The target is an anti-sigma factor antagonist from Burkholderiales.

Target sequence: MADPIRVPERVVFANATQVLDTLSGAAGTGAARFDLAACSAFDSSLIAVLLELKRRAGTAGCAVSGASPNVVKLARLYGVDQVLFGSRSDA

Starting minibinder sequence: SEEEEESEEVKIMMKEAEEMLKLVEKGEVENEKLLLAIVEIFLKNGKKVPKKVKELFQKIKEKLS

Structure prediction before any mutation:
């Protein structure tokens, strides 16, 4: 299993382009795993960054772990919590 | 308060959408592809959000086109 790539503590519109480029470059050509445990200051750009990382990974695959409840809640407002996290059930 | 449950998150999203629209109108958007991705994801899956938020994102998409 590849080492997780840590998403920065702050992902907001002002830095989202740099964050996306950094994380995409770190992922390289293989399957990637992104860890959100440190990410505590975010806005809607985080959702877009994660989705774009998933699009760039294509068939190689992209896993996201460590999402805070607030990140999951935001993804749910966008209707993409299942796409990003796959298993957030309210049951 | 049936429409207003979870309204704190909706208020945040409205504020973010308004700021995005301001940036687009000023021509100050540095990453139009990322912003467009946010907008398209919202519009595709917008069942979970109020219509007024959806309308703002539709306006942003039109300005980016």
């Amino acid at each position: 299993m590849a080492d997780p790539i840590r998403v920065p503590e702050r992902v907001v519109f002002a830095n989202a382009t740099q964050v996306l480029d950094t994380l995409s470059g770190a992922a390289g050509t293989g399957a990637a795993r992104f860890d959100l445990a440190a990410c505590s200051a975010f806005d809607s750009s985080l959702i877009a960054v994660l989705l774009e990382l998933k699009r760039r990974a294509g068939t190689a695959g992209c896993a996201v772990s460590g999402a805070s409840p607030n990140v999951v809640k935001l993804a749910r407002l966008y209707g993409v919590d299942q796409v990003l996290f796959g298993s957030r059930s309210d049951a | 308060s049936e429409e207003e449950e979870e309204s704190e998150e909706v208020k945040i999203m409205m504020k973010e959408a308004e700021e995005m629209l301001k940036l687009v109108e000023k021509g100050e958007v540095e990453n139009e592809k990322l912003l467009l991705a946010i907008v398209e994801i919202f519009l595709k899956n917008g069942k979970k959000v109020p219509k007024k938020v959806k309308e703002l994102f539709q306006k942003i998409k039109e300005k980016l086109s």

All structures and binding outcomes described here are computed, and none has been measured in an experiment.

E16R+F42I, compared with the starting design, is predicted to reduce affinity for the target. Originally, binder Glu16 in helix 1 hydrogen-bonds to target Ser44 and rests against Asp43, while binder Phe42 in helix 2 packs against target Tyr78. The variant cannot be placed reliably on the target, and neither mutation can be singled out.

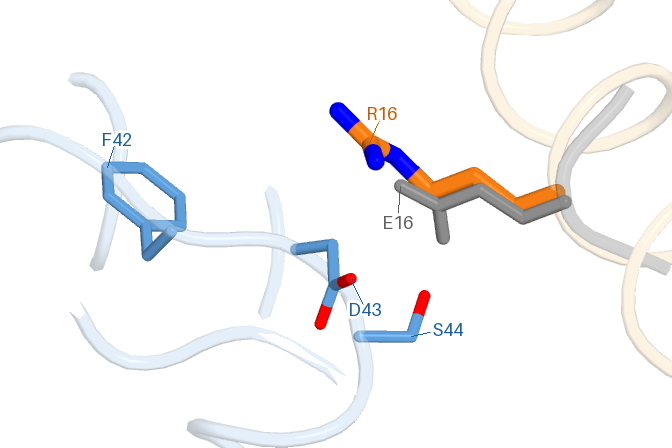
E16R laid onto the earlier design's pose near target Phe42, Asp43 and Ser44, with the old side chain gray, the new one orange and target residues blue. Each close-up shows one of several predicted models, with close polar atoms joined by dashes; the text goes by what most predictions agree on, which may be fewer bonds.

Against the starting design, K11R+F42I is predicted to leave binding about the same. Binder position 11 has no lasting target contact with either side chain. The smaller binder Ile42 still reaches target Tyr78, which may suffice here, although binder Ile38 loses its contact with that ring.

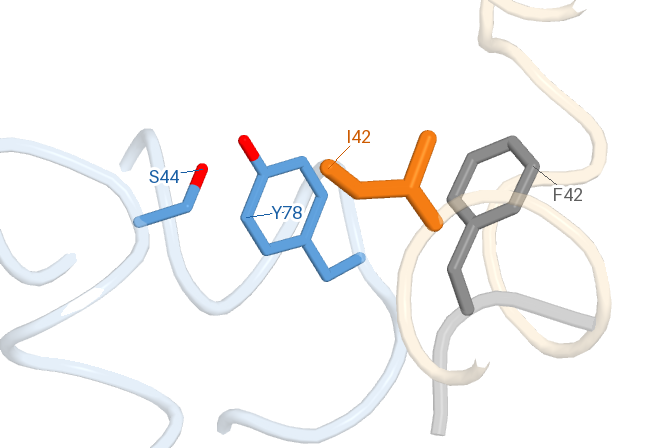
F42I with target Ser44 and Tyr78.

The binder with F42D is a weaker predicted hit than the starting design. No dependable binding arrangement emerges. A short, charged aspartate is probably a poor substitute for the hydrophobic ring that lay against target Tyr78.

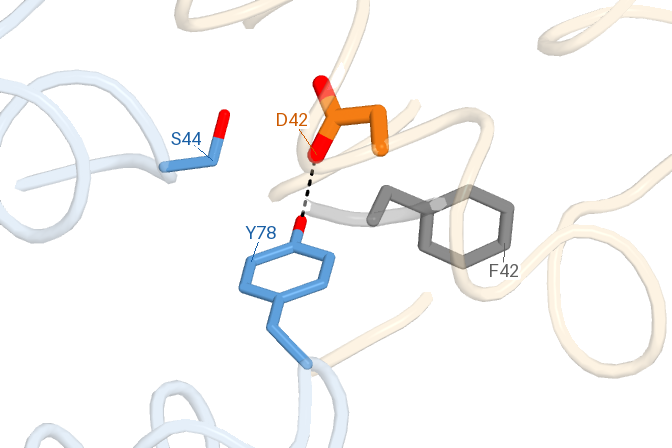
F42D with target Ser44 and Tyr78.

In the E16R+K54R variant, the binder's modelled hold on the target is weaker than the starting design's. Its placement is uncertain. Binder Lys54 in helix 3 had no steady contact to lose, so removing the hydrogen bonds from binder Glu16 to target Ser44 is the likelier cause in this background.

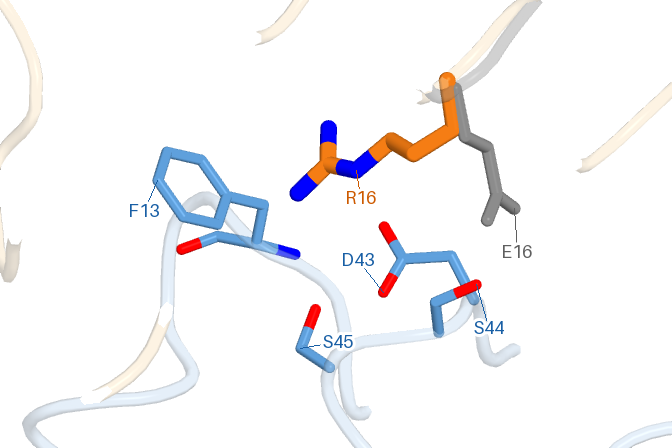
E16R laid onto the earlier design's pose, with target Phe13, Asp43, Ser44 and Ser45.

L35Y+I38L is predicted to enhance affinity relative to the starting design. In helix 2, binder Tyr35 keeps the packing against target Phe13 and adds a hydrogen bond to its backbone, which a leucine side chain cannot form. Binder Leu38 retains target Ser44, Ala48 and Tyr78 and also reaches Phe13 and Ile47. Elsewhere, binder Lys47 gains target Arg76 and Leu77, while binder Leu34 and Ile41 part from target Ala16 and Tyr78, respectively. Either mutation could be responsible, and both are carried forward in the best design so far.

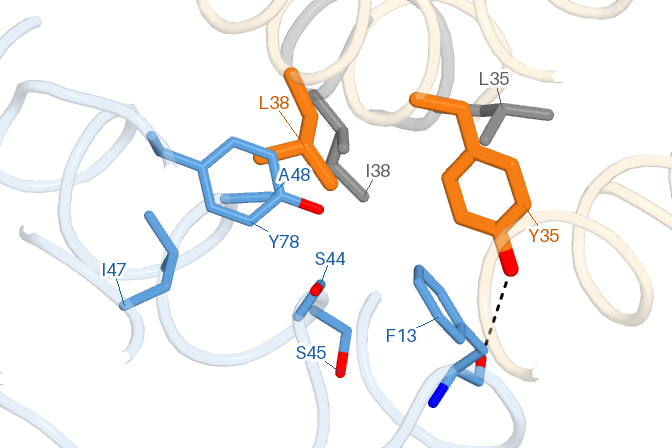
L35Y+I38L with target Phe13, Ser44, Ser45, Ile47, Ala48 and Tyr78.

Against the best design so far, E9Y+K47R+F57I is predicted to give a far poorer binder. Binder Tyr9 in helix 1 packs against target Leu77 and Tyr78, where glutamate only grazed Lys73 and Leu77. However, Arg47 in the binder's loop keeps target Leu77 but loses Arg76, and binder Ile57 in helix 3 no longer reaches target Tyr78. These losses may outweigh the added packing.

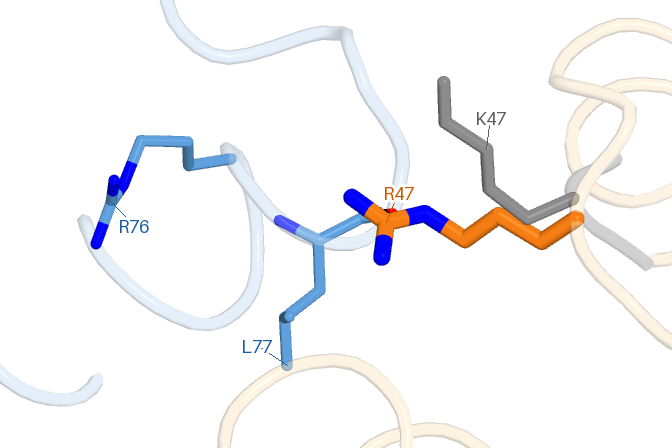
K47R with target Arg76 and Leu77, the old binder laid onto the new pose.

The binder with E16Q+L38R+F57R is expected to be a far weaker hit than the best design so far. It finds no well-defined position on the target. Binder Leu38 and Phe57 both touched target Tyr78, and burying charged arginines there is plausibly costly, though E16Q may also contribute.

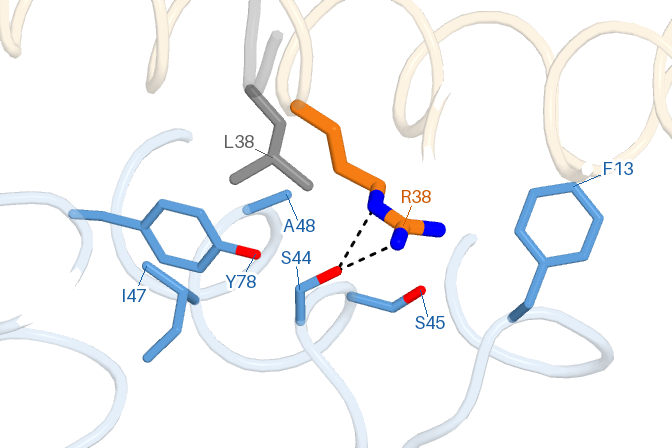
L38R with target Phe13, Ser44, Ser45, Ile47, Ala48 and Tyr78.

In the E16K+F42W+K47F variant, the computed hold on the target is far weaker than that of the best design so far. The mutations replace the binder's partners for target Ser44, Tyr78 and Leu77, respectively. With no trustworthy complex to inspect, their effects cannot be separated.

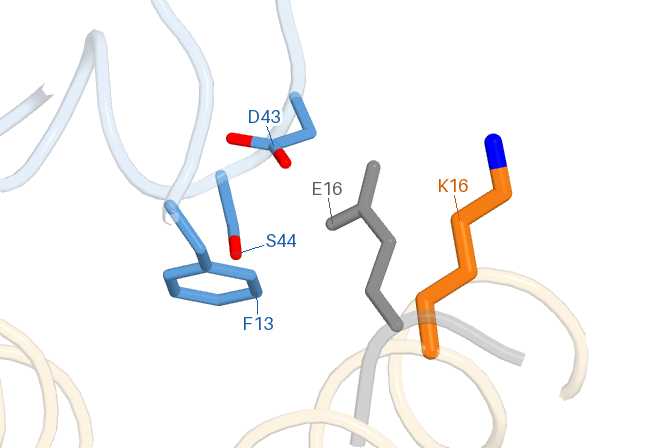
E16K with target Phe13, Asp43 and Ser44.

A17G, compared with the best design so far, is predicted to enhance affinity greatly. Binder position 17, in helix 1, has no persistent target contact before or after. Elsewhere, binder Leu34, Tyr35 and Phe42 gain target Val49, Ala48 and Leu77, respectively, while binder Lys47 loses target Arg76. Glycine usually destabilizes a helix, but removing the methyl group may let helix 2 settle more snugly against the target. The mutation is carried forward.

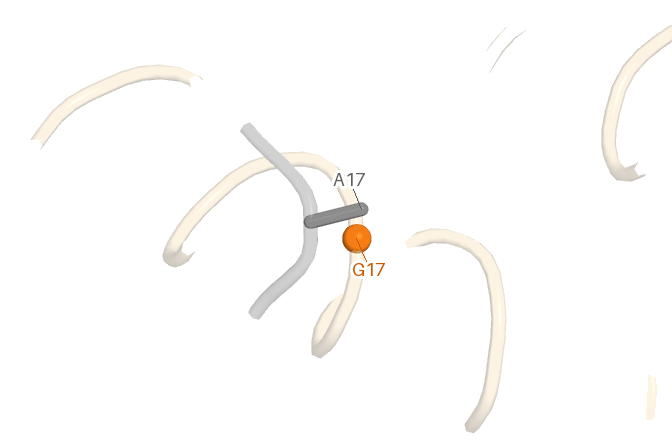
A17G, with no target residue close enough to be drawn.

Against this new best design, F42I is predicted to give a poorer binder. Binder Ile42 keeps target Tyr78 but loses Leu77, and binder Glu30, Leu34 and Leu38 lose target Thr17, Val49 and Ile47, respectively. The aromatic ring, dispensable in the starting background, now appears to help seat the wider interface.

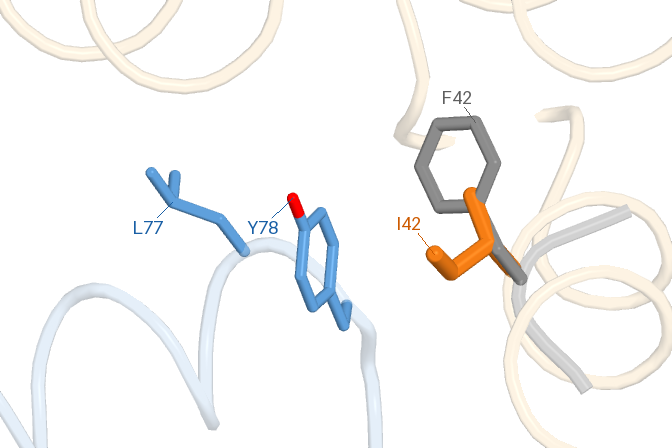
F42I with target Leu77 and Tyr78.

The binder with M13T is a far weaker predicted hit than the best design so far. Binder Met13 in helix 1 lay against target Leu77 and Tyr78, and the variant has no reliable bound arrangement. Threonine, shorter, more polar and less suited to helices, probably cannot cover this hydrophobic patch.

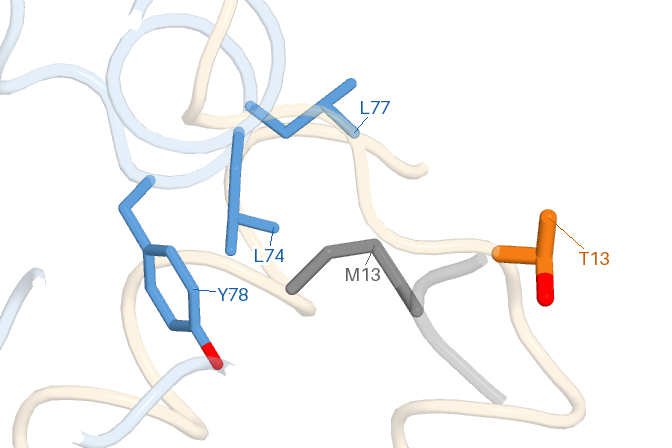
M13T laid onto the earlier design's pose, with target Leu74, Leu77 and Tyr78.

In the Y35I variant, the modelled hold on the target is about equal to that of the best design so far. Binder Ile35 keeps target Phe13 but gives up Ser45 and Ala48, and binder Leu34 loses target Leu20 and Val49. New packing of binder Asn31 and Leu38 against target Phe13 may compensate. The binder's Tyr35 is retained.

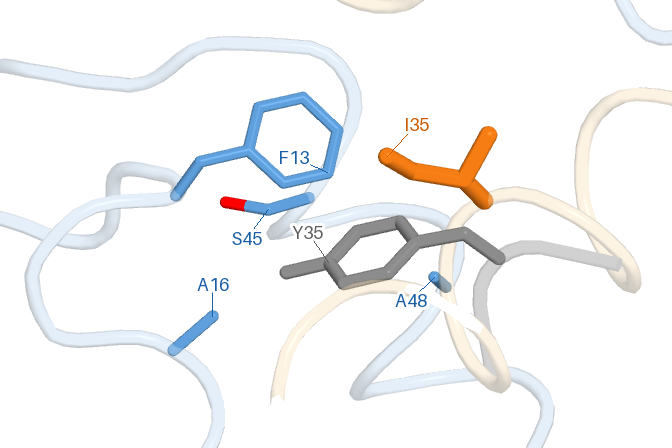
Y35I with target Phe13, Ala16, Ser45 and Ala48.

E32R+F42I, compared with the best design so far, is predicted to reduce affinity. Binder position 32 in helix 2 makes no steady target contact, whereas binder Ile42 again loses target Leu77, making F42I the likelier cause. Binder Glu19, Lys47 and Phe57 also separate from target Phe13, Leu77 and Tyr78, respectively.

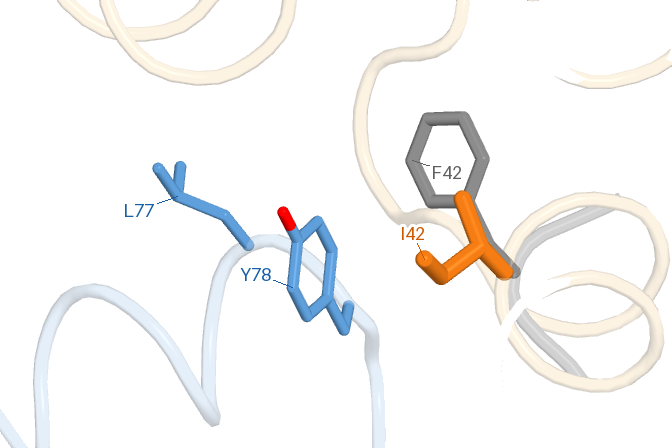
F42I with target Leu77 and Tyr78.

Against the best design so far, E9D+E16R+L23A is predicted to give a better binder. All the mutations lie in helix 1. Binder Asp9 keeps target Leu77 and forms a salt bridge with Lys73. Binder Glu16 hydrogen-bonded to target Ser44 but sat near the like charge of Asp43; its arginine replacement hydrogen-bonds to the backbone of target Phe42 and packs against Leu74, presumably relieving that repulsion. Binder Ala23 still touches target Phe13, although binder Glu19 no longer does. Binder Leu38 also loses target Ser44, and binder Lys47 its backbone hydrogen bond with target Leu77.

Earlier variants containing E16R fared worse, so any benefit from arginine probably depends on the accompanying mutations or those already adopted. All three are carried forward.

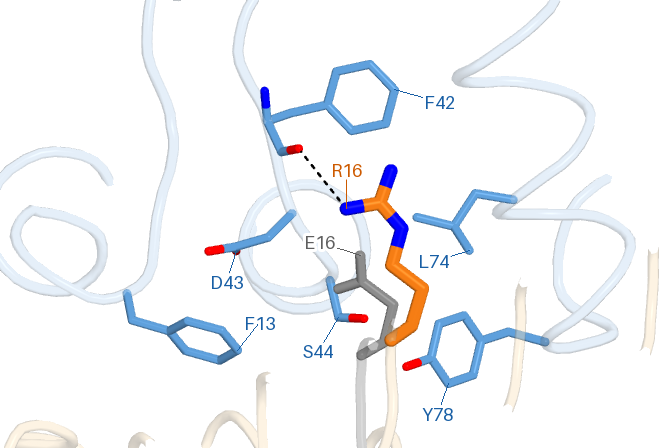
E16R with target Phe13, Phe42, Asp43, Ser44, Leu74 and Tyr78.

The binder with F42I+E55K is expected to be a weaker hit than this new best design. Binder position 55 in helix 3 has no lasting target contact with either charge. Binder Ile42 still touches target Tyr78, but binder Met13 no longer does, suggesting looser packing around that ring.

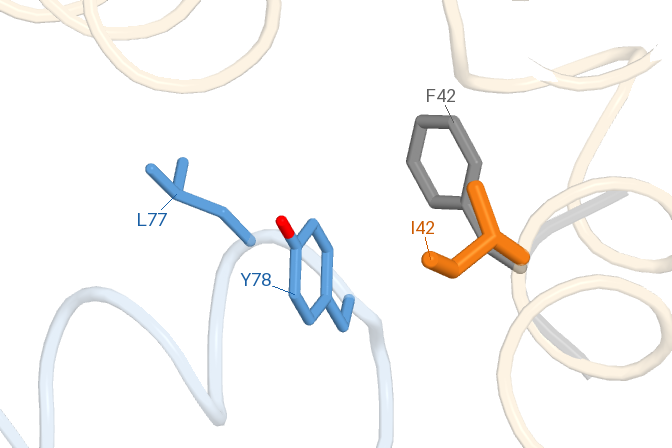
F42I with target Leu77 and Tyr78.

With F42I alone, the binder's computed hold is weaker than that of the best design so far. Both side chains contact target Tyr78, so the contacts do not explain the decline. The result does suggest that F42I could account for the preceding outcome without E55K.

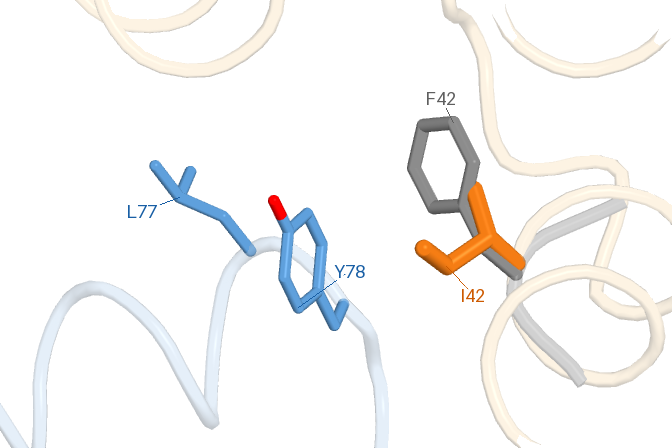
F42I with target Leu77 and Tyr78.

E32R+F42I, now made in the design carrying E9D+E16R+L23A, is predicted to reduce its affinity. Binder Arg32 finds no steady target partner and binder Ile42 keeps target Tyr78, but binder Leu34 and Leu38 lose target Val49 and Ile47, respectively. Helix 2 may sit less closely without the phenylalanine.

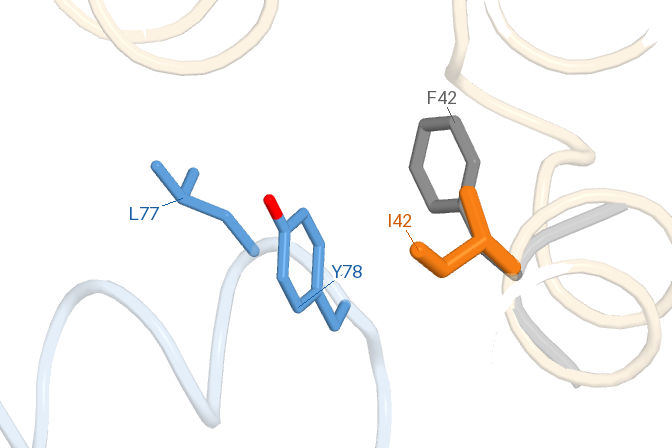
F42I with target Leu77 and Tyr78.

Against the best design so far, Y35L+L38I is predicted to give a far poorer binder. The pair restores the starting residues. Binder Leu35 only brushes target Phe13, losing the tyrosine's packing against Ser45 and Ala48 and its hydrogen bond to Ser45. Binder Ile38 keeps target Ala48 and Tyr78 but loses Ile47, and binder Leu34 loses target Val49. The reversal supports the value of the pair without dividing the credit.

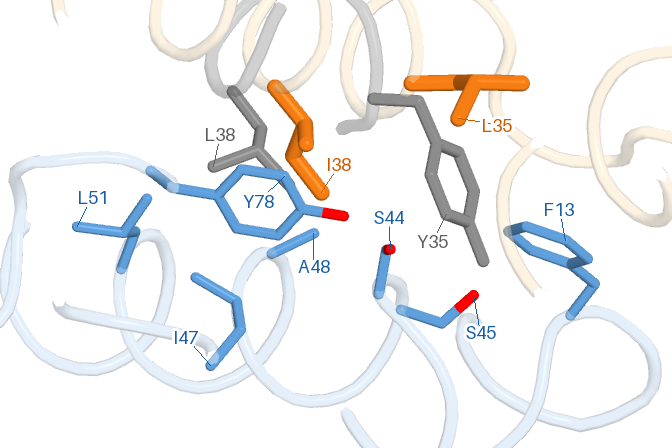
Y35L+L38I with target Phe13, Ser44, Ser45, Ile47, Ala48, Leu51 and Tyr78.

The best design overall carries E9D+E16R+A17G+L23A+L35Y+I38L. It is predicted to bind far better than the starting design, and its interface is modelled with confidence.

Final sequence: SEEEEESEDVKIMMKRGEEMLKAVEKGEVENEKLYLALVEIFLKNGKKVPKKVKELFQKIKEKLS

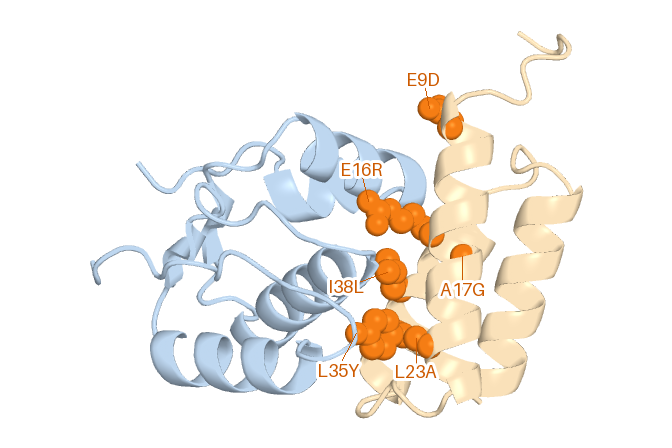
The final complex, with the target pale blue, the binder pale orange and side chains that differ from the start as orange spheres.

The predictions favor a binder that covers target Leu77 and Tyr78 with large hydrophobic side chains. Single mutations support the long, flexible binder Met13 and, in the improved designs, the aromatic binder Phe42; binder Ile12 and Phe57 add to this coverage. Along helix 2, the predictions favor binder Tyr35 and Leu38 together, spanning target Phe13, Ser45, Ile47, Ala48 and Tyr78, although isoleucine is tolerated at binder position 35. In helix 1 they favor glycine at position 17, apparently for an indirect effect on packing. They also favor, as a set with binder Ala23, an acidic binder Asp9 facing target Lys73 and a long hydrogen-bond donor, binder Arg16, reaching the backbone of target Phe42.

The predictions argue against threonine at binder position 13, aspartate or isoleucine at 42, and reverting 35 and 38 together. Less directly, since other mutations accompanied them, they discourage charged residues at binder positions 38 and 57, and replacing binder Glu16 without supporting changes nearby.